Scientist: The target is a DUF1652 domain-containing protein from Pseudomonadaceae: MNPPSCHDVAELLHRSYPLFDFTCDRQEDGRYLISLQSRYTSTPRTNVIGIHGNELRTDRQVRDLGMELICGLM

The starting nanobody, numbered sequentially, is: QVQLQESGGGLVQAGDSLRLSCTTSGSTFIYFAMGWFRQAPGEEREFGASILFGGRTDYADSVKGRFTISRDNAKNTVYLQMNSLKAEDTAVYYCAAGSSISGRLESDYDYWGQGTQVTVSS

Backbone model:
Amino acid sequence: MNPPSCHDVAELLHRSYPLFDFTCDRQEDGRYLISLQSRYTSTPRTNVIGIHGNELRTDRQVRDLGMELICGLM
Amino acid sequence: QVQLQESGGGLVQAGDSLRLSCTTSGSTFIYFAMGWFRQAPGEEREFGASILFGGRTDYADSVKGRFTISRDNAKNTVYLQMNSLKAEDTAVYYCAAGSSISGRLESDYDYWGQGTQVTVSS
Repeated sequence: MNPPSCHDVAELLHRSYPLFDFTCDRQEDGRYLISLQSRYTSTPRTNVIGIHGNELRTDRQVRDLGMELICGLM
Repeated sequence: QVQLQESGGGLVQAGDSLRLSCTTSGSTFIYFAMGWFRQAPGEEREFGASILFGGRTDYADSVKGRFTISRDNAKNTVYLQMNSLKAEDTAVYYCAAGSSISGRLESDYDYWGQGTQVTVSS
């Protein structure tokens, strides 16, 4: 299986949760770093590491992860 | 250099409560999954509880209903509230930071604390 594309993950998260800005980077060890920040507040950007590609294989998984990340900010 | 530091262990009596803390230092990055494992004398280290960044939790059957894992992402800290303690809960408790959503296996975790001793006397 090809690893999930960071571009596709970030684009889906952005479309799914337009109040947040997401970036996605793949680390040397194959894990993912996803960072997020609210677009309409001056809150700092949060960097979340250790995300396994198995959590990002389907659109539903990516959207579920996005909600998990947003909930962790609150 | 990422380091996990447990605190809050000690000697208590059966039926007591104890709260463990684990703070991540050496990085501003927050791990998606955090967990607590324990190792009793002469036993293999076993899964206790895990928590994801958004608050979703998982527990071993032996502690479900008695232990509560929580986290404060702003402080990069994870907690284990242990209620109704029993002698069989006597163990070294290890904090772990990992990458797997399942979080039940030692191999799911990349970083480990030094452990804190919990002793429950009858």

Colleague: All structures and binding effects here come from computed predictions of the complex, not from measurements.

Scientist: Is the binder replacement G54L, in CDR2, predicted to strengthen or weaken binding?

Colleague: Predicted to weaken it greatly. Gly54 hydrogen-bonds through its backbone to Glu68 on a target helix. With leucine, no reliable binding arrangement emerges, perhaps because there is little room for a side chain.

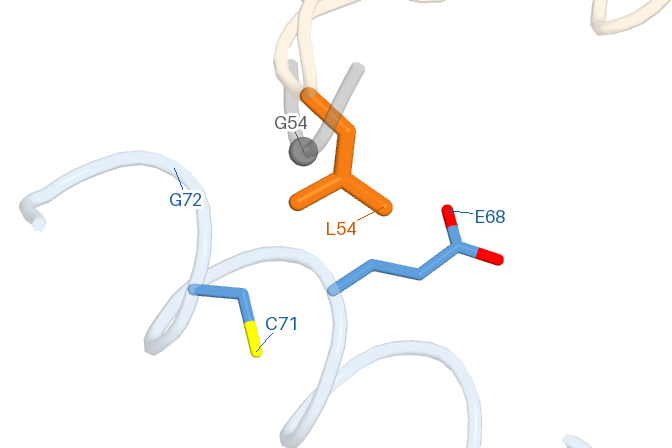
G54L near target Glu68, Cys71 and Gly72, with the old residue gray, the new orange and the target blue. Each close-up shows one of several predicted models, with close polar atoms joined by dashes; the discussion ignores those that don't recur across predictions.

Scientist: What do F29L and Y31P in CDR1, with I101G in CDR3, do to binding?

Colleague: They strengthen predicted binding, so this variant becomes the parent. Leu29 keeps the contacts with target Asn47 and Ile49 and adds Leu33. Pro31 only grazes target Ile49, where tyrosine lay against Ile49 and Gly50. Gly101 largely releases target Glu55, while binder Ser100 hydrogen-bonds to it and binder Ser99 meets target His52. No single replacement can be credited.

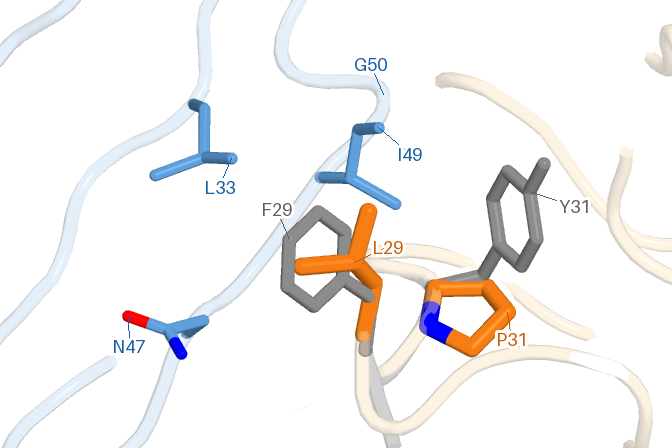
F29L and Y31P beside target Leu33, Asn47, Ile49 and Gly50.

Scientist: Would the L52M, F53K, G101Y variant bind more weakly than the parent, or more strongly?

Colleague: Far more weakly, the predictions suggest. In the parent, Leu52 rests against target Glu68, and Phe53 against target Thr46, Val48, Leu69 and Gly72. The variant cannot be placed with confidence. A charged lysine on that mostly nonpolar patch is one plausible cause.

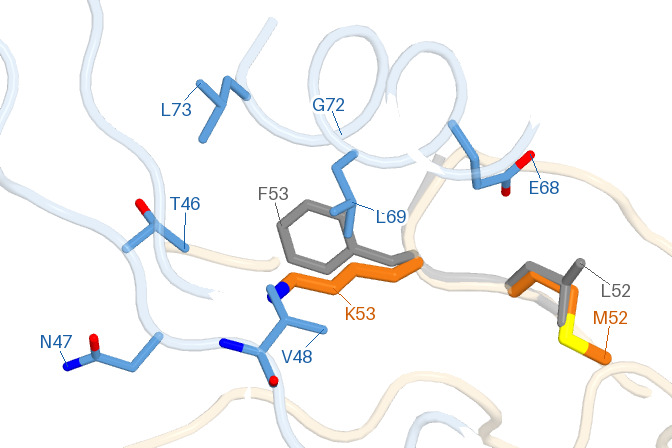
F53K and L52M laid onto the parent's pose, near target Val48, Glu68 and Leu69.

Scientist: Should F32T, in CDR1, be considered a downgrade?

Colleague: Yes, a large predicted downgrade. Phe32 spans target Val48 and Ile51 on the strand and Leu65, Glu68 and Leu69 on the helix. Threonine keeps only Ile51 and the backbone hydrogen bond to target Ile49. It seems too small and polar to bridge strand and helix.

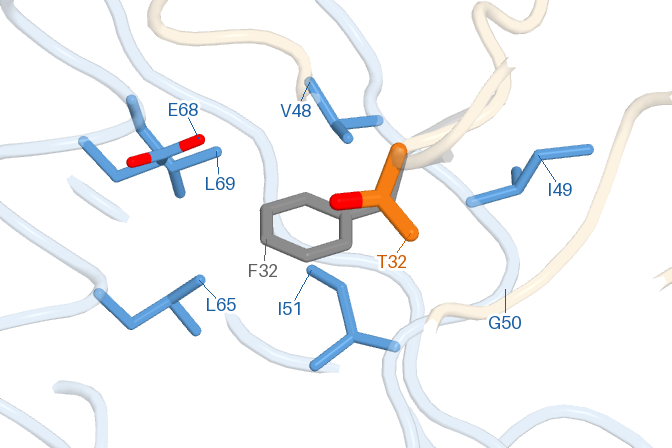
F32T among target Val48, Ile51, Leu65 and Leu69.

Scientist: Does combining L29I, G54Y and R56K improve binding?

Colleague: No, a large regression is predicted. Tyr54 reaches target Glu55, Leu65 and Glu68, but the binder shifts, pulling its Phe32 off target Glu68 and Leu69. Lys56 loses arginine's salt bridge to Glu68, and Ile29 retains only target Ile49. The new contacts apparently cannot compensate.

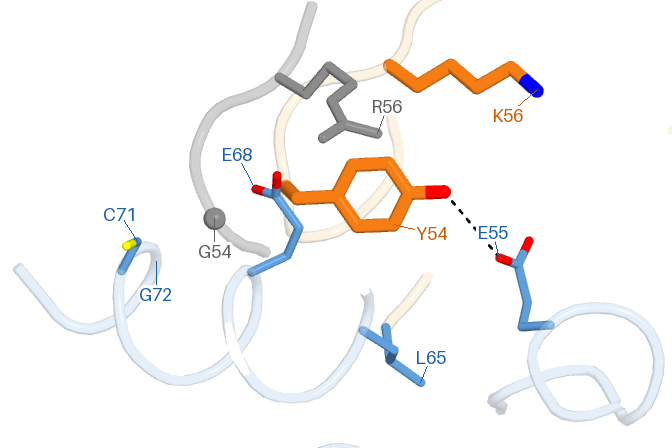
G54Y and R56K near target Glu55, Leu65 and Glu68.

Scientist: Is E106S, in CDR3, predicted to strengthen or weaken binding?

Colleague: Predicted to strengthen it, and it is carried forward. The contacts don't explain why: neither residue steadily touches the target, and the one addition brings binder Asp110 near the like-charged target Asp29.

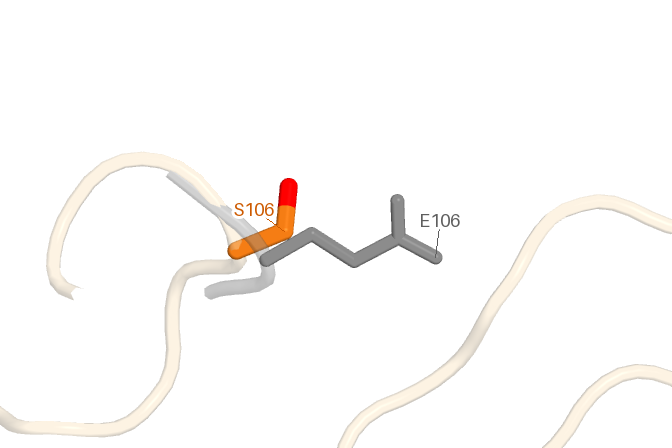
E106S, with no target residue close enough to draw.

Scientist: What do S102L, L105D and D108G, all in CDR3, do to binding?

Colleague: They strengthen modelled binding, giving a new parent. None of the old residues has a steady target contact, and of the new ones only Gly108 brushes target Arg31. The benefit may be indirect, since binder Ser100 now lies against target His52 and the binder's Gly101 backbone hydrogen-bonds to target Glu55.

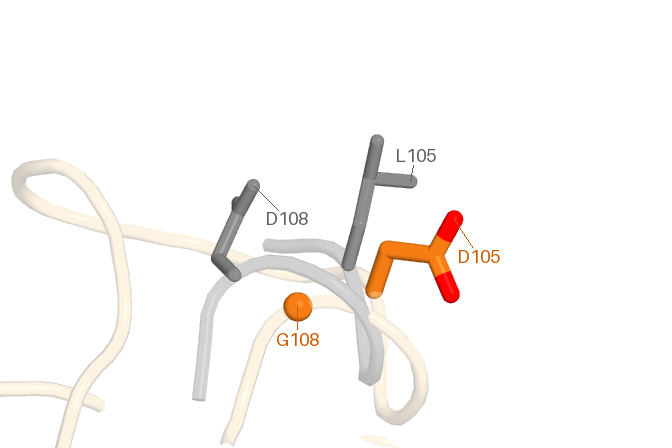
D108G and L105D, with no target residue near enough to show.

Scientist: Would T28N with S99Q and S100H bind more weakly or more strongly?

Colleague: More weakly, by prediction. Position 28 skims target Asn47 either way, and Gln99 adds only a faint touch on target Arg31. His100 engages target His52 less than serine does. The backbone bonds from binder Gly55 to target Glu68 and binder Gly101 to target Glu55 also disappear, which may contribute.

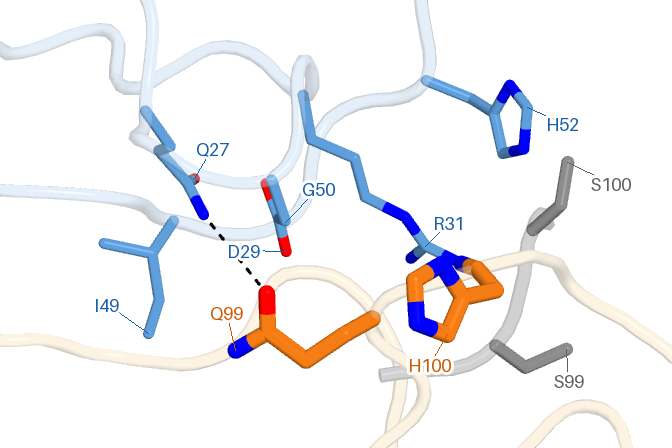
S100H and S99Q near target Arg31, Gly50 and His52, with the parent laid onto the new pose.

Scientist: Should F32V with F53I and R56V count as a downgrade?

Colleague: Yes, a severe one is predicted. Val32 stays on the target strand but loses the helix. Ile53 keeps target Val48 and Leu69 and adds Glu68, but loses Thr46 and Gly72. Val56 hardly reaches Glu68. These shorter side chains probably underfill the site.

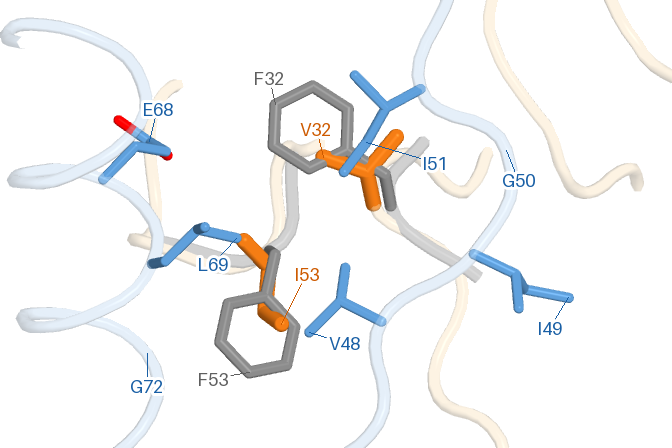
F32V and F53I beside target Val48, Ile51, Glu68 and Leu69.

Scientist: Does F53R alone represent an improvement?

Colleague: No, a large predicted regression. Arginine keeps target Gly72 but gives up Thr46, Val48 and Leu69. This suggests the patch prefers a hydrophobic ring to a flexible, charged chain.

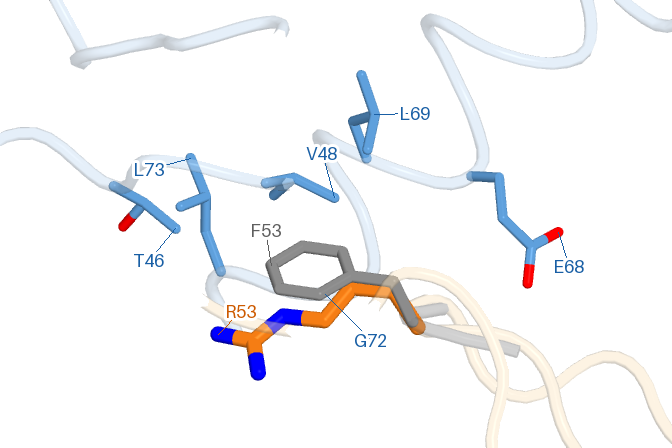
F53R near target Thr46, Val48, Leu69 and Gly72.

Scientist: Are F32D, G54P and S100G together predicted to strengthen or weaken binding?

Colleague: To weaken it sharply, leaving no trustworthy model of the complex. Aspartate would put a charge in Phe32's hydrophobic site, proline would constrain the backbone that bonds to target Glu68, and glycine removes the side chain beside target His52. Any could contribute.

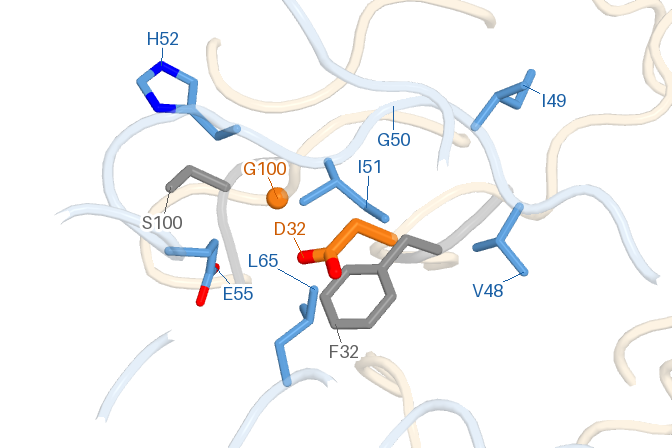
F32D and S100G laid onto the parent's pose, near target Val48, Ile51, His52 and Leu65.

Scientist: What does L29F do to binding?

Colleague: Nothing notable; predicted binding holds steady, and the parent keeps leucine. Both residues lie against target Asn47 and Ile49, so either hydrophobic side chain seems adequate.

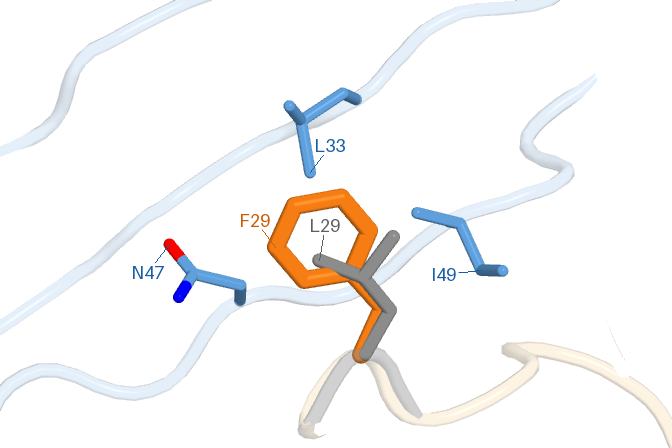
L29F beside target Leu33, Asn47 and Ile49.

Scientist: Would the T28Y, L29V, G54I variant bind more weakly or more strongly?

Colleague: Much more weakly, as modelled. Tyr28 gains target Pro44 and backbone bonds to Asn47, while Val29 loses Asn47. Ile54 trades the bond to target Glu68 for contact with Leu65. As in the variant containing G54Y, the binder shifts and its Phe32 leaves target Glu68 and Leu69, which casts suspicion on bulk at position 54.

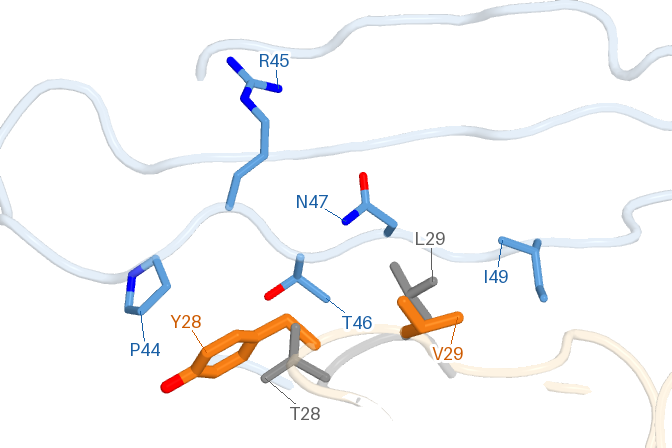
T28Y and L29V near target Pro44, Asn47 and Ile49, with the parent laid onto the new pose.

Scientist: Is F32L with L52M and S100N a downgrade from the parent?

Colleague: Yes, a predicted downgrade. Leu32 holds target Val48, Ile51 and Leu65 but misses Glu68 and Leu69, so it seems only a partial substitute for the ring. Met52 preserves contact with Glu68, whereas binder Gly55 and Arg56 lose theirs. Asn100 scarcely meets target His52.

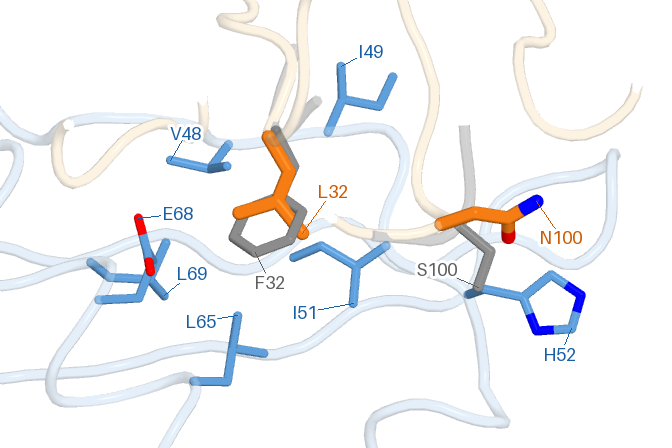
F32L and S100N among target Val48, Ile51, His52 and Leu65.

Scientist: Do L52I, G98Q and S99H improve binding?

Colleague: No, a regression is predicted. Ile52 and His99 keep their predecessors' contacts. Gln98 retains the backbone bond to target Arg31, adds packing there and at Gly50, and hydrogen-bonds to target Asp29. However, binder Gly55 and Arg56 release target Glu68, and binder Gly101 loses its bond to target Glu55. Those losses seem to outweigh the gains.

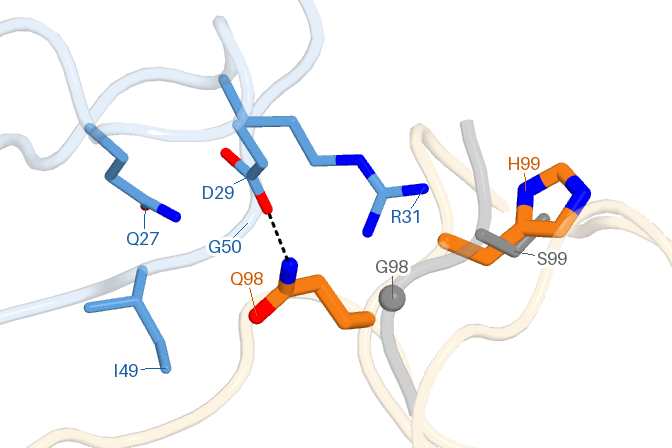
G98Q and S99H near target Asp29, Arg31 and Gly50.

Scientist: Is G101I predicted to strengthen or weaken binding?

Colleague: Predicted to weaken it. Isoleucine leans against target Glu55 in place of glycine's backbone hydrogen bond, and binder Ser100 loses target His52, although binder Ser99 settles against target Gly50. Glycine may let the loop fit this polar edge better.

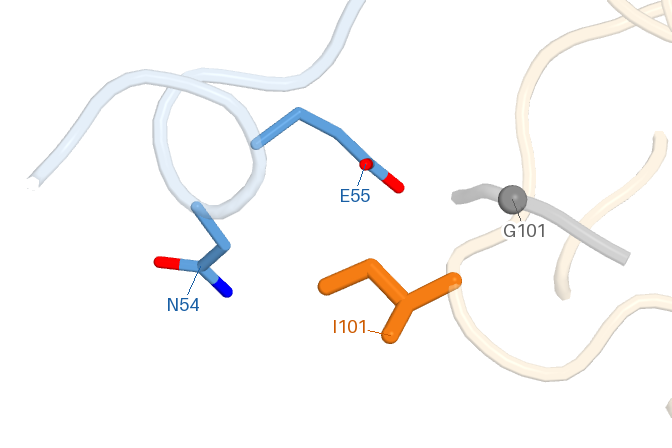
G101I beside target Asn54 and Glu55.

Scientist: Which design is best overall?

Colleague: The one carrying F29L, Y31P, I101G, S102L, L105D, E106S and D108G. Its interface is confidently modelled, and its predicted binding is far better than the starting nanobody's.

Its sequence is: QVQLQESGGGLVQAGDSLRLSCTTSGSTLIPFAMGWFRQAPGEEREFGASILFGGRTDYADSVKGRFTISRDNAKNTVYLQMNSLKAEDTAVYYCAAGSSGLGRDSSGYDYWGQGTQVTVSS

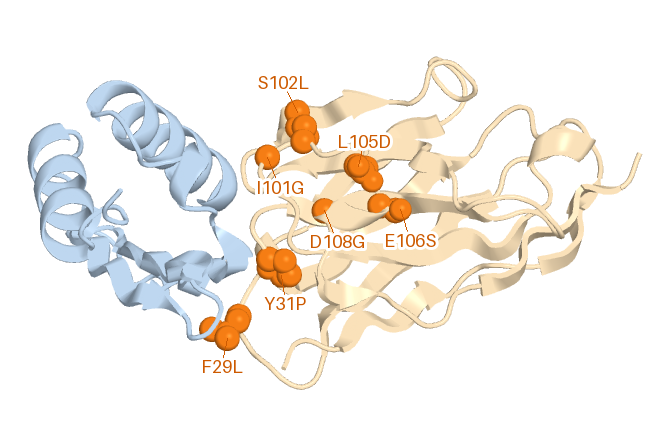
The final complex, with the target pale blue, the binder pale orange and side chains that differ from the start as orange spheres.

Scientist: What does this target want from a binder?

Colleague: The predictions favor phenylalanine at binder positions 32 and 53, covering the hydrophobic surface between the target's Val48 strand and Leu69 helix. Binder Ile30 and Phe32 pair with that strand through their backbones, while position 29 accepts leucine or phenylalanine.

Around target Glu68, they favor keeping binder Leu52 and Arg56 alongside the backbone bonds from Gly54 and Gly55. In CDR3, they favor glycine at 101 beside target Glu55 and, less certainly, serine at 100 beside target His52. Replacements in that loop away from direct contact can help too.

They disfavor smaller or charged residues at 32 and 53, and extra peripheral contacts that cost the hold on the helix. Every variant replacing Gly54 is predicted to bind far worse, so that position is best left as glycine.